Client: The target is a PLD phosphodiesterase domain-containing protein from Bacteria candidate phyla: MIWFKRPQSAQAITTSILYDEHTFYQAFTRDLQRSEKEVIIESPFITSSRMEVLYPIFRELLARQVKIHIITKDPSEYDEHFRYQATNEILYADEMGINVILLKGNHHRKLAIIDKKILWEGSLNILSYSQSKEIMRRIKGAQMAKETLNFLRINEFI

My starting design is a 91-residue minibinder: SSEGRIREFVARMAGFYAEQMDEVQKVKEEEALIIRVDRAIAALRQKGEEVADELGANPAERKRMSRVVEKAIKWALILEETLLAEIRARQ

Predicted structure:
Amino acid sequence: MIWFKRPQSAQAITTSILYDEHTFYQAFTRDLQRSEKEVIIESPFITSSRMEVLYPIFRELLARQVKIHIITKDPSEYDEHFRYQATNEILYADEMGINVILLKGNHHRKLAIIDKKILWEGSLNILSYSQSKEIMRRIKGAQMAKETLNFLRINEFI
Amino acid sequence: SSEGRIREFVARMAGFYAEQMDEVQKVKEEEALIIRVDRAIAALRQKGEEVADELGANPAERKRMSRVVEKAIKWALILEETLLAEIRARQ
Repeated sequence: MIWFKRPQSAQAITTSILYDEHTFYQAFTRDLQRSEKEVIIESPFITSSRMEVLYPIFRELLARQVKIHIITKDPSEYDEHFRYQATNEILYADEMGINVILLKGNHHRKLAIIDKKILWEGSLNILSYSQSKEIMRRIKGAQMAKETLNFLRINEFI
Repeated sequence: SSEGRIREFVARMAGFYAEQMDEVQKVKEEEALIIRVDRAIAALRQKGEEVADELGANPAERKRMSRVVEKAIKWALILEETLLAEIRARQ
């Protein structure tokens, strides 16, 4: 046997950390602020109160030419009460330079892929606030981030 | 301010877009849908000009506002494609 390779996967797994509805937002903000090339966010709902916090961060990223892709539910699938708010935010995000992709059907995933090396996934909506018990996992690992991107065929949307 | 006028323009266009698409989604016949979407697109363009005038938009702001209207039109056409596919699948 001429194989002496150390397992790379062991180091990647040790960087997997769990977050909840109290700890996710600050940790995600830190990852956004440190992004260098690309932010991909898939979240089914978008609200004004959450986006007001994110827009200054997104403007800074766009000014540094970081690409931002948001994949979200088409507002036509919202209850009428929330449809206007969602439409307002997606038009404004698009105008500022965010690549907004609207999907119809059973799109309910909550994930983010940052610089193709950080993966966030779980139950917590990223572009709105939660009032329920939620879990989000942060995985620092380029292989896992790229695997998720390829498995979900996100490149076909962006 | 300039950003204030753009934010207000977006808000007004979002409301109008949502109203137009709600009416588009009620159409259940292929040829009626095509006609209704064509009317929605014309209405979006007209509303964009009216709101820009009401806000006193300057030429640079009107350029940004025009891009907002064009994006809304693109999304309306994507919705049309989805609805046409649904109508055709039922036949």

How does it sit on the target?

Consultant: It lays helices 1 and 3 against a mostly helical surface. All structures and outcomes here are computed, not measured.

On binder helix 1, E3, R7 and D22 form salt bridges with the target's R59, E89 and R83, respectively, while binder V10 and A14 cover target Y84, T87, N88, L91 and Y92. On helix 3, R64 pairs with target E95, K71 pairs with target D94, and W75 rests on the target's hydrophobic I90, L91, V100 and L102. This design is our first incumbent, the one a mutant has to beat.

Client: What do the binder replacements R7M/A14I do?

Consultant: That mutant comes out far behind in the prediction, with no reliable placement on the target. Methionine lacks the charge that pairs with target E89, and branched isoleucine may crowd target Y84, T87 and N88 where alanine fits. Either could be responsible.

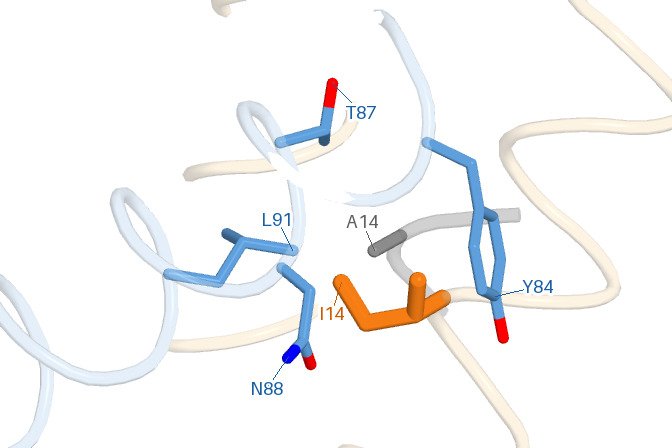
A14I beside target Y84, T87, N88 and L91, with the old side chain gray, the new one orange and target residues blue. Here and below, any dashes link polar atoms that lie close in one sampled model; the description keeps to bonds found in a majority of the models.

Client: And R7M/Y17F?

Consultant: It also falls far behind in the prediction. Binder M7 still lies against target Y92 but gives up the salt bridge to E89. Binder F17 rests on target T87, which the tyrosine only grazes. The lost charge pair is a plausible cause, though the missing tyrosine hydroxyl could matter too.

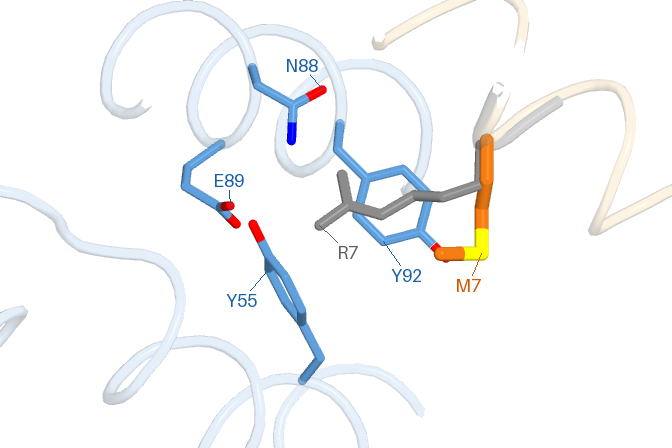
R7M with target Y55, N88, E89 and Y92.

Client: How does R64N fare alone?

Consultant: The prediction puts it far behind. Short, neutral asparagine hardly reaches target E95, where arginine supplies both packing and a salt bridge. Binder R67 picks up a salt bridge to target D94 and hydrogen bonds to the backbone of D94 and E95, but these apparently cannot compensate.

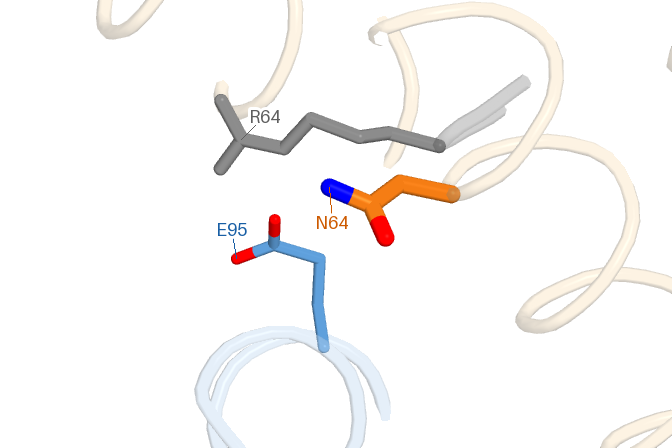
R64N next to target E95.

Client: What about R64L/K71D?

Consultant: This pair lands far behind in the prediction and has no dependable pose. It removes the positive partners of target E95 and D94, and aspartate at binder position 71 would set one acid against another. Poor charge matching is the likely problem.

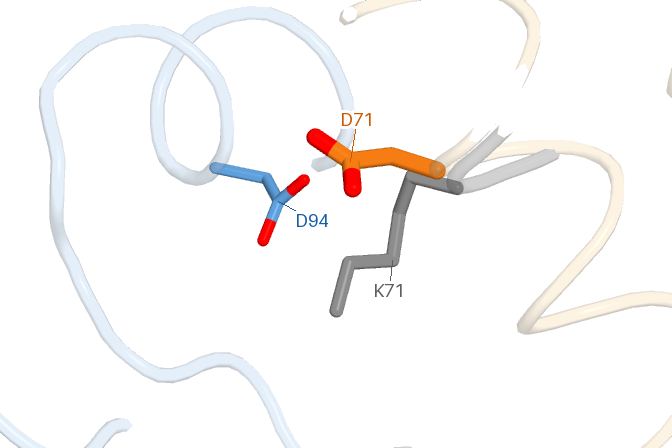
K71D next to target D94.

Client: And A11L/Y17F/R64E?

Consultant: Far behind again in the prediction, with an arrangement too uncertain to read. Glutamate at binder position 64 would probably repel target E95. Binder A11 sits close enough to target Y84 for a backbone hydrogen bond, so leucine may not fit there. Neither effect can be separated from Y17F.

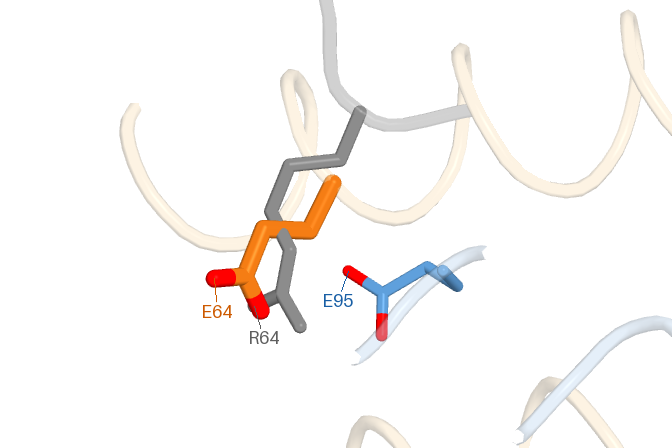
R64E next to target E95.

Client: What happens with V10I/D22L/V68A?

Consultant: It comes out ahead in the prediction and becomes the incumbent, carrying all three replacements forward. The larger binder I10 keeps target L91 and Y92 and also reaches E95. Binder L22 trades the salt bridge with target R83 for packing against E80, while binder A68 withdraws from target E95 and just brushes L91.

Elsewhere, binder W75 gains contact with target D94, and binder R7 loses its bridge to target E89. Better nonpolar packing may outweigh the lost charge pairs, but this mutant alone cannot apportion the credit.

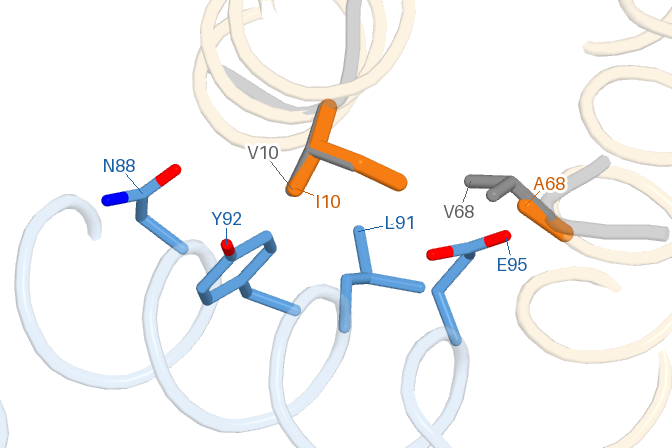
V10I and V68A with target N88, L91, Y92 and E95.

Client: What does I78G do on that background?

Consultant: It moves ahead in the prediction and is kept. On binder helix 3, I78 has no consistent contact with the target, and glycine only skims target K104. The contacts don't explain the gain, and glycine ordinarily makes a helix less stable.

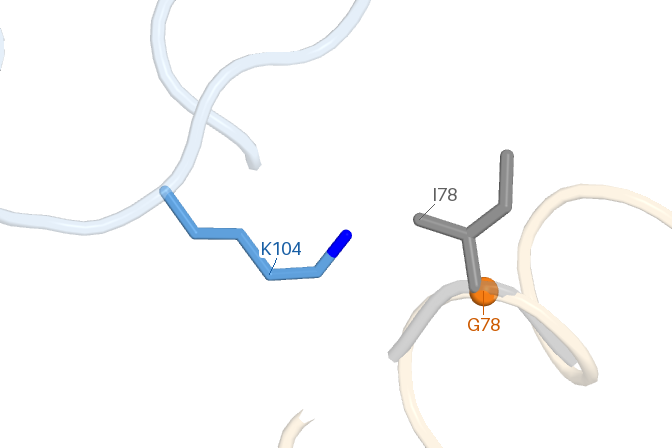
I78G near target K104.

Client: How about E3W/M21D/G78Q?

Consultant: That mutant trails far behind in the prediction, without a trustworthy pose. In the incumbent, these positions only lightly touch target R59, R83 and K104, respectively. A bulky ring replacing the acid near R59 could hurt, as could a new charge at binder position 21, but the cause is unresolved.

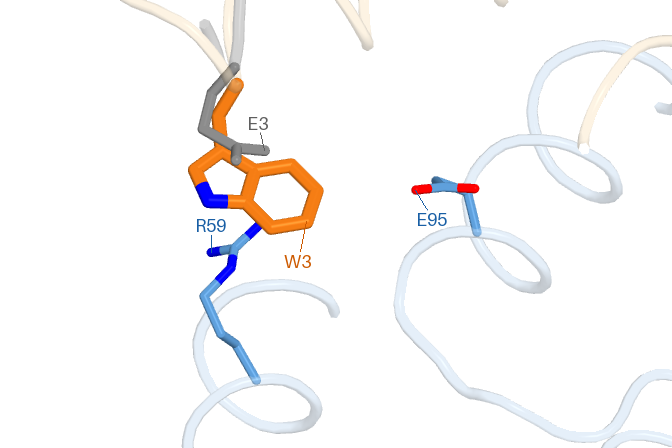
E3W with target R59 and E95.

Client: And R7T/Y17M/L79K?

Consultant: The prediction leaves it far behind and settles on no clear placement. In the incumbent, R7 lies along target Y92, Y17 against target T87, and L79 against target S76 and K104. Threonine may be too short to cover Y92, and the new lysine could repel K104.

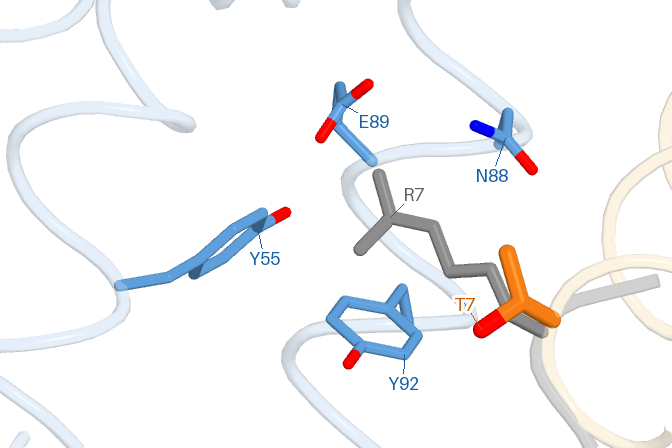
R7T with target Y55, N88, E89 and Y92.

Client: What if L22D restores the starting aspartate?

Consultant: It comes out behind in the prediction. Binder D22 regains the salt bridge with target R83, but sits near the negative charge of target E80, and binder Q25 loses its hydrogen bond to R83. Leucine lies against both target side chains without repulsion, which probably suits this mixed-charge patch better.

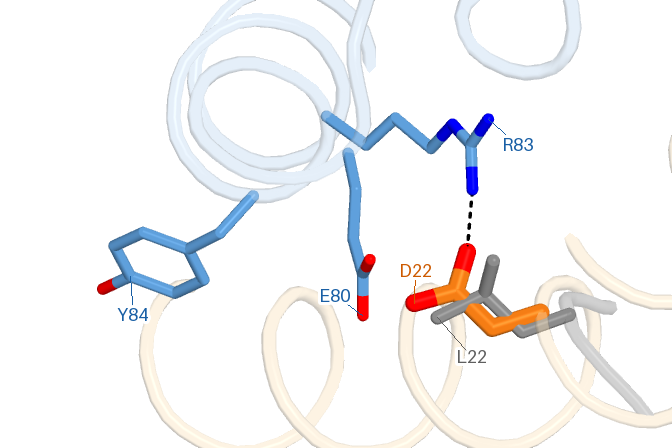
L22D with target E80, R83 and Y84.

Client: What about R7Y/A68Y/K71S?

Consultant: It ends up far behind in the prediction, and its position on the target is uncertain. Serine cannot reproduce binder K71's salt bridge with target D94. The tyrosines bring broad rings near target Y92 and L91, where they may fit poorly.

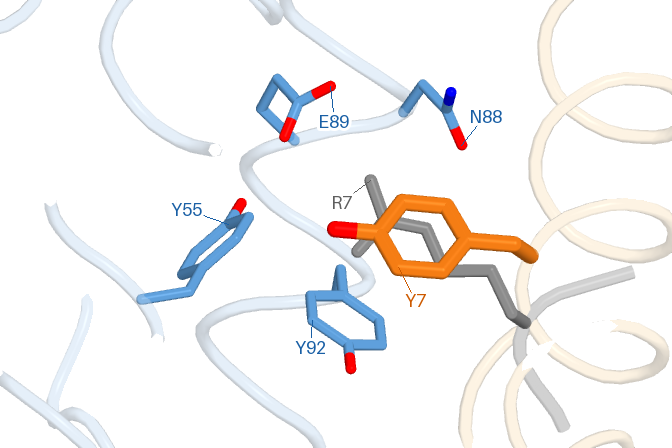
R7Y with target Y55, N88, E89 and Y92.

Client: And R7F by itself?

Consultant: That single replacement drops far behind in the prediction. Phenylalanine and arginine both lie against target Y92, and this incumbent already lacks the bridge to target E89, so the contacts don't account for the gap. Arginine's charge may still help at a distance, or its flexibility may matter.

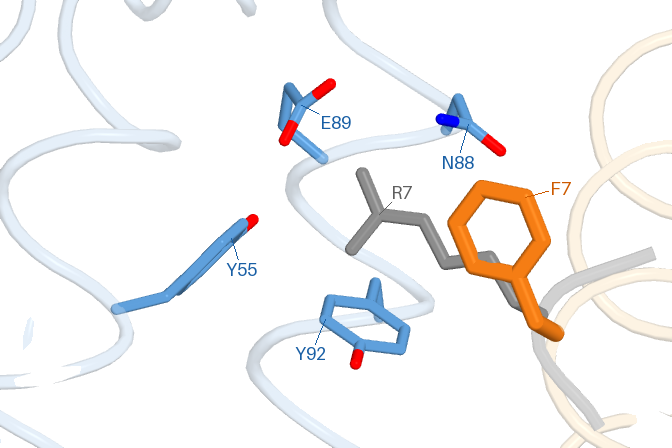
R7F with target Y55, N88, E89 and Y92.

Client: How does R7W/Y17H/E19I compare?

Consultant: It is far behind in the prediction, with no credible pose. Tryptophan puts another neutral aromatic where arginine meets target Y92, so it may share phenylalanine's problem. Histidine could also disturb packing on target T87. Binder E19 has no regular target partner, leaving that replacement's role unclear.

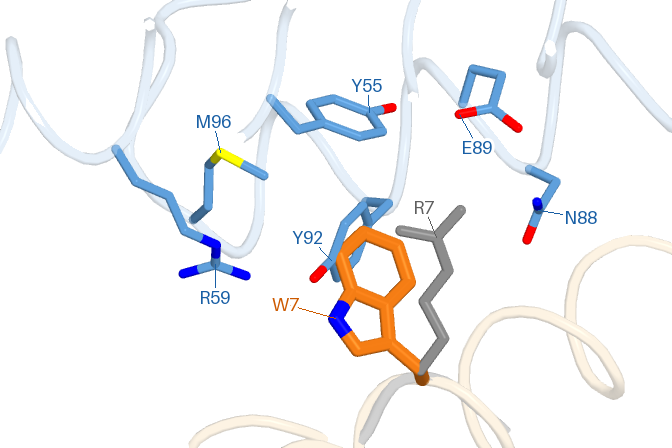
R7W, laid onto the earlier design's pose, with target Y55, R59, N88, E89, Y92 and M96.

Client: What about L22D/K71R?

Consultant: This one falls behind in the prediction. Binder R71 keeps lysine's packing and salt bridge with target D94. Binder D22 again pairs with target R83 while sitting close to E80, and binder Q25 again loses its hydrogen bond. Since L22D alone fares similarly, the aspartate is the likelier cause.

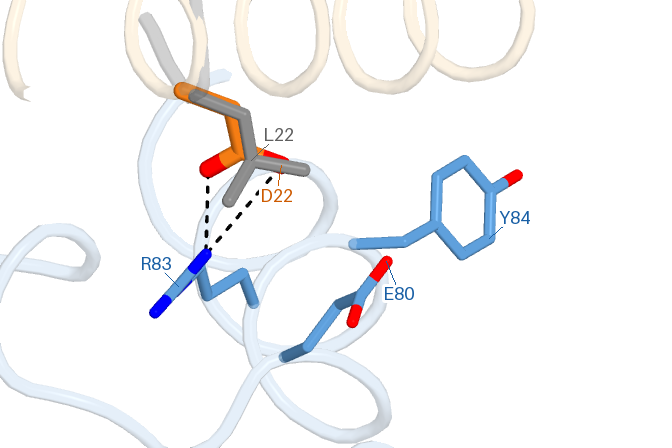
L22D with target E80, R83 and Y84.

Client: And A18V/W75M?

Consultant: The prediction places it ahead, so both replacements join the incumbent. Binder V18 settles against target R83, which alanine only grazes. Binder M75 keeps target I90 and L102 and adds P75, giving up tryptophan's contacts with L91, D94 and V100.

Helix 1's other contacts shift too. Binder E3 gains a salt bridge to target R59 and a hydrogen bond to Y92, and binder I10 gains target N88. Meanwhile, binder I6 and I10 ease off target E95, and binder L22 off target R83. Flexible methionine may let the helices seat differently, but valine could equally contribute.

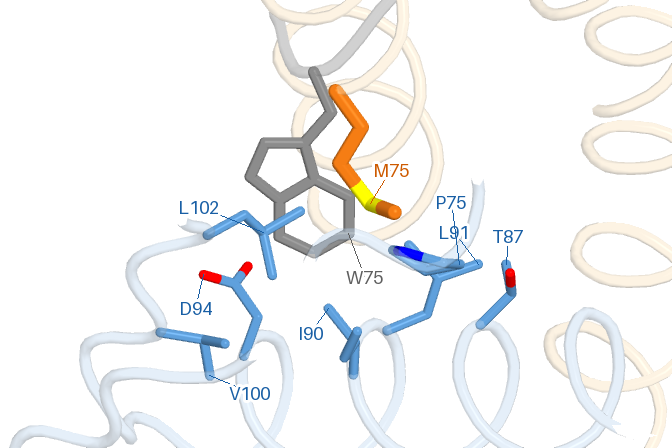
W75M with target P75, T87, I90, L91, D94, V100 and L102.

Client: What does I6R/A72L do?

Consultant: It comes out behind in the prediction. Binder R6 forms a salt bridge with target E95, and binder L72 rests on target L91, both closer contacts than before. However, binder E3 and R7 lose the bridges they make in this incumbent to target R59 and E89. Those losses may outweigh the local gains, even though binder R64 no longer sits near the like charge of target R59.

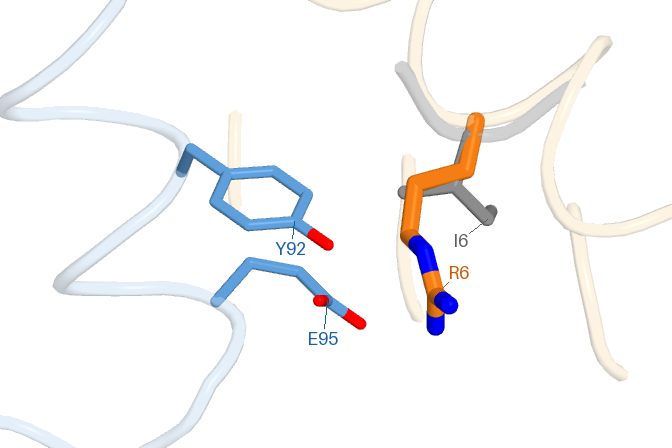
I6R with target Y92 and E95.

Client: Which design is best overall?

Consultant: The one carrying V10I/A18V/D22L/V68A/W75M/I78G, which comes out far ahead of the start in the prediction and has a confidently modelled interface: SSEGRIREFIARMAGFYVEQMLEVQKVKEEEALIIRVDRAIAALRQKGEEVADELGANPAERKRMSRAVEKAIKMALGLEETLLAEIRARQ

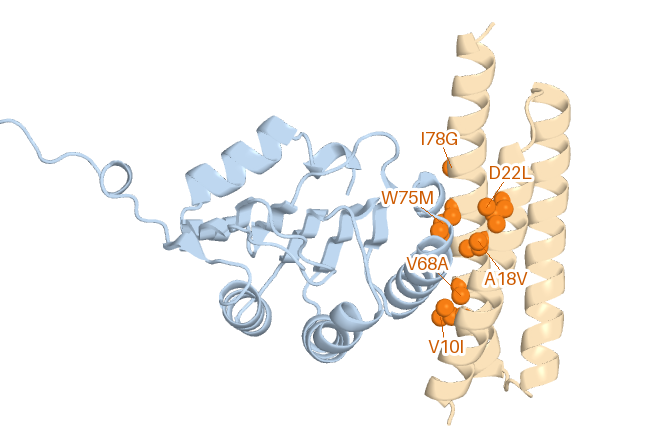
The final complex, with the target pale blue, the binder pale orange and side chains that differ from the start as orange spheres.

Client: So what does this target want from a binder?

Consultant: The predictions favor nonpolar packing bordered by matched charges. On the binder, that means arginine at 7 by target Y92 and E89, arginine at 64 by target E95, and a positive side chain at 71 by target D94. Single replacements support the first two most directly. The best design also keeps E3 opposite target R59.

For packing, the favored binder has I10 against target L91 and Y92, V18 against target R83, and M75 against target P75, I90 and L102, though each arrives alongside other replacements. It keeps small alanines at 11 and 14, and prefers leucine to aspartate at 22 and glycine to isoleucine at 78.

The predictions argue against neutral replacements at binder positions 7 and 64, acids facing target E80, D94 or E95, and new salt bridges that come at the expense of existing contacts.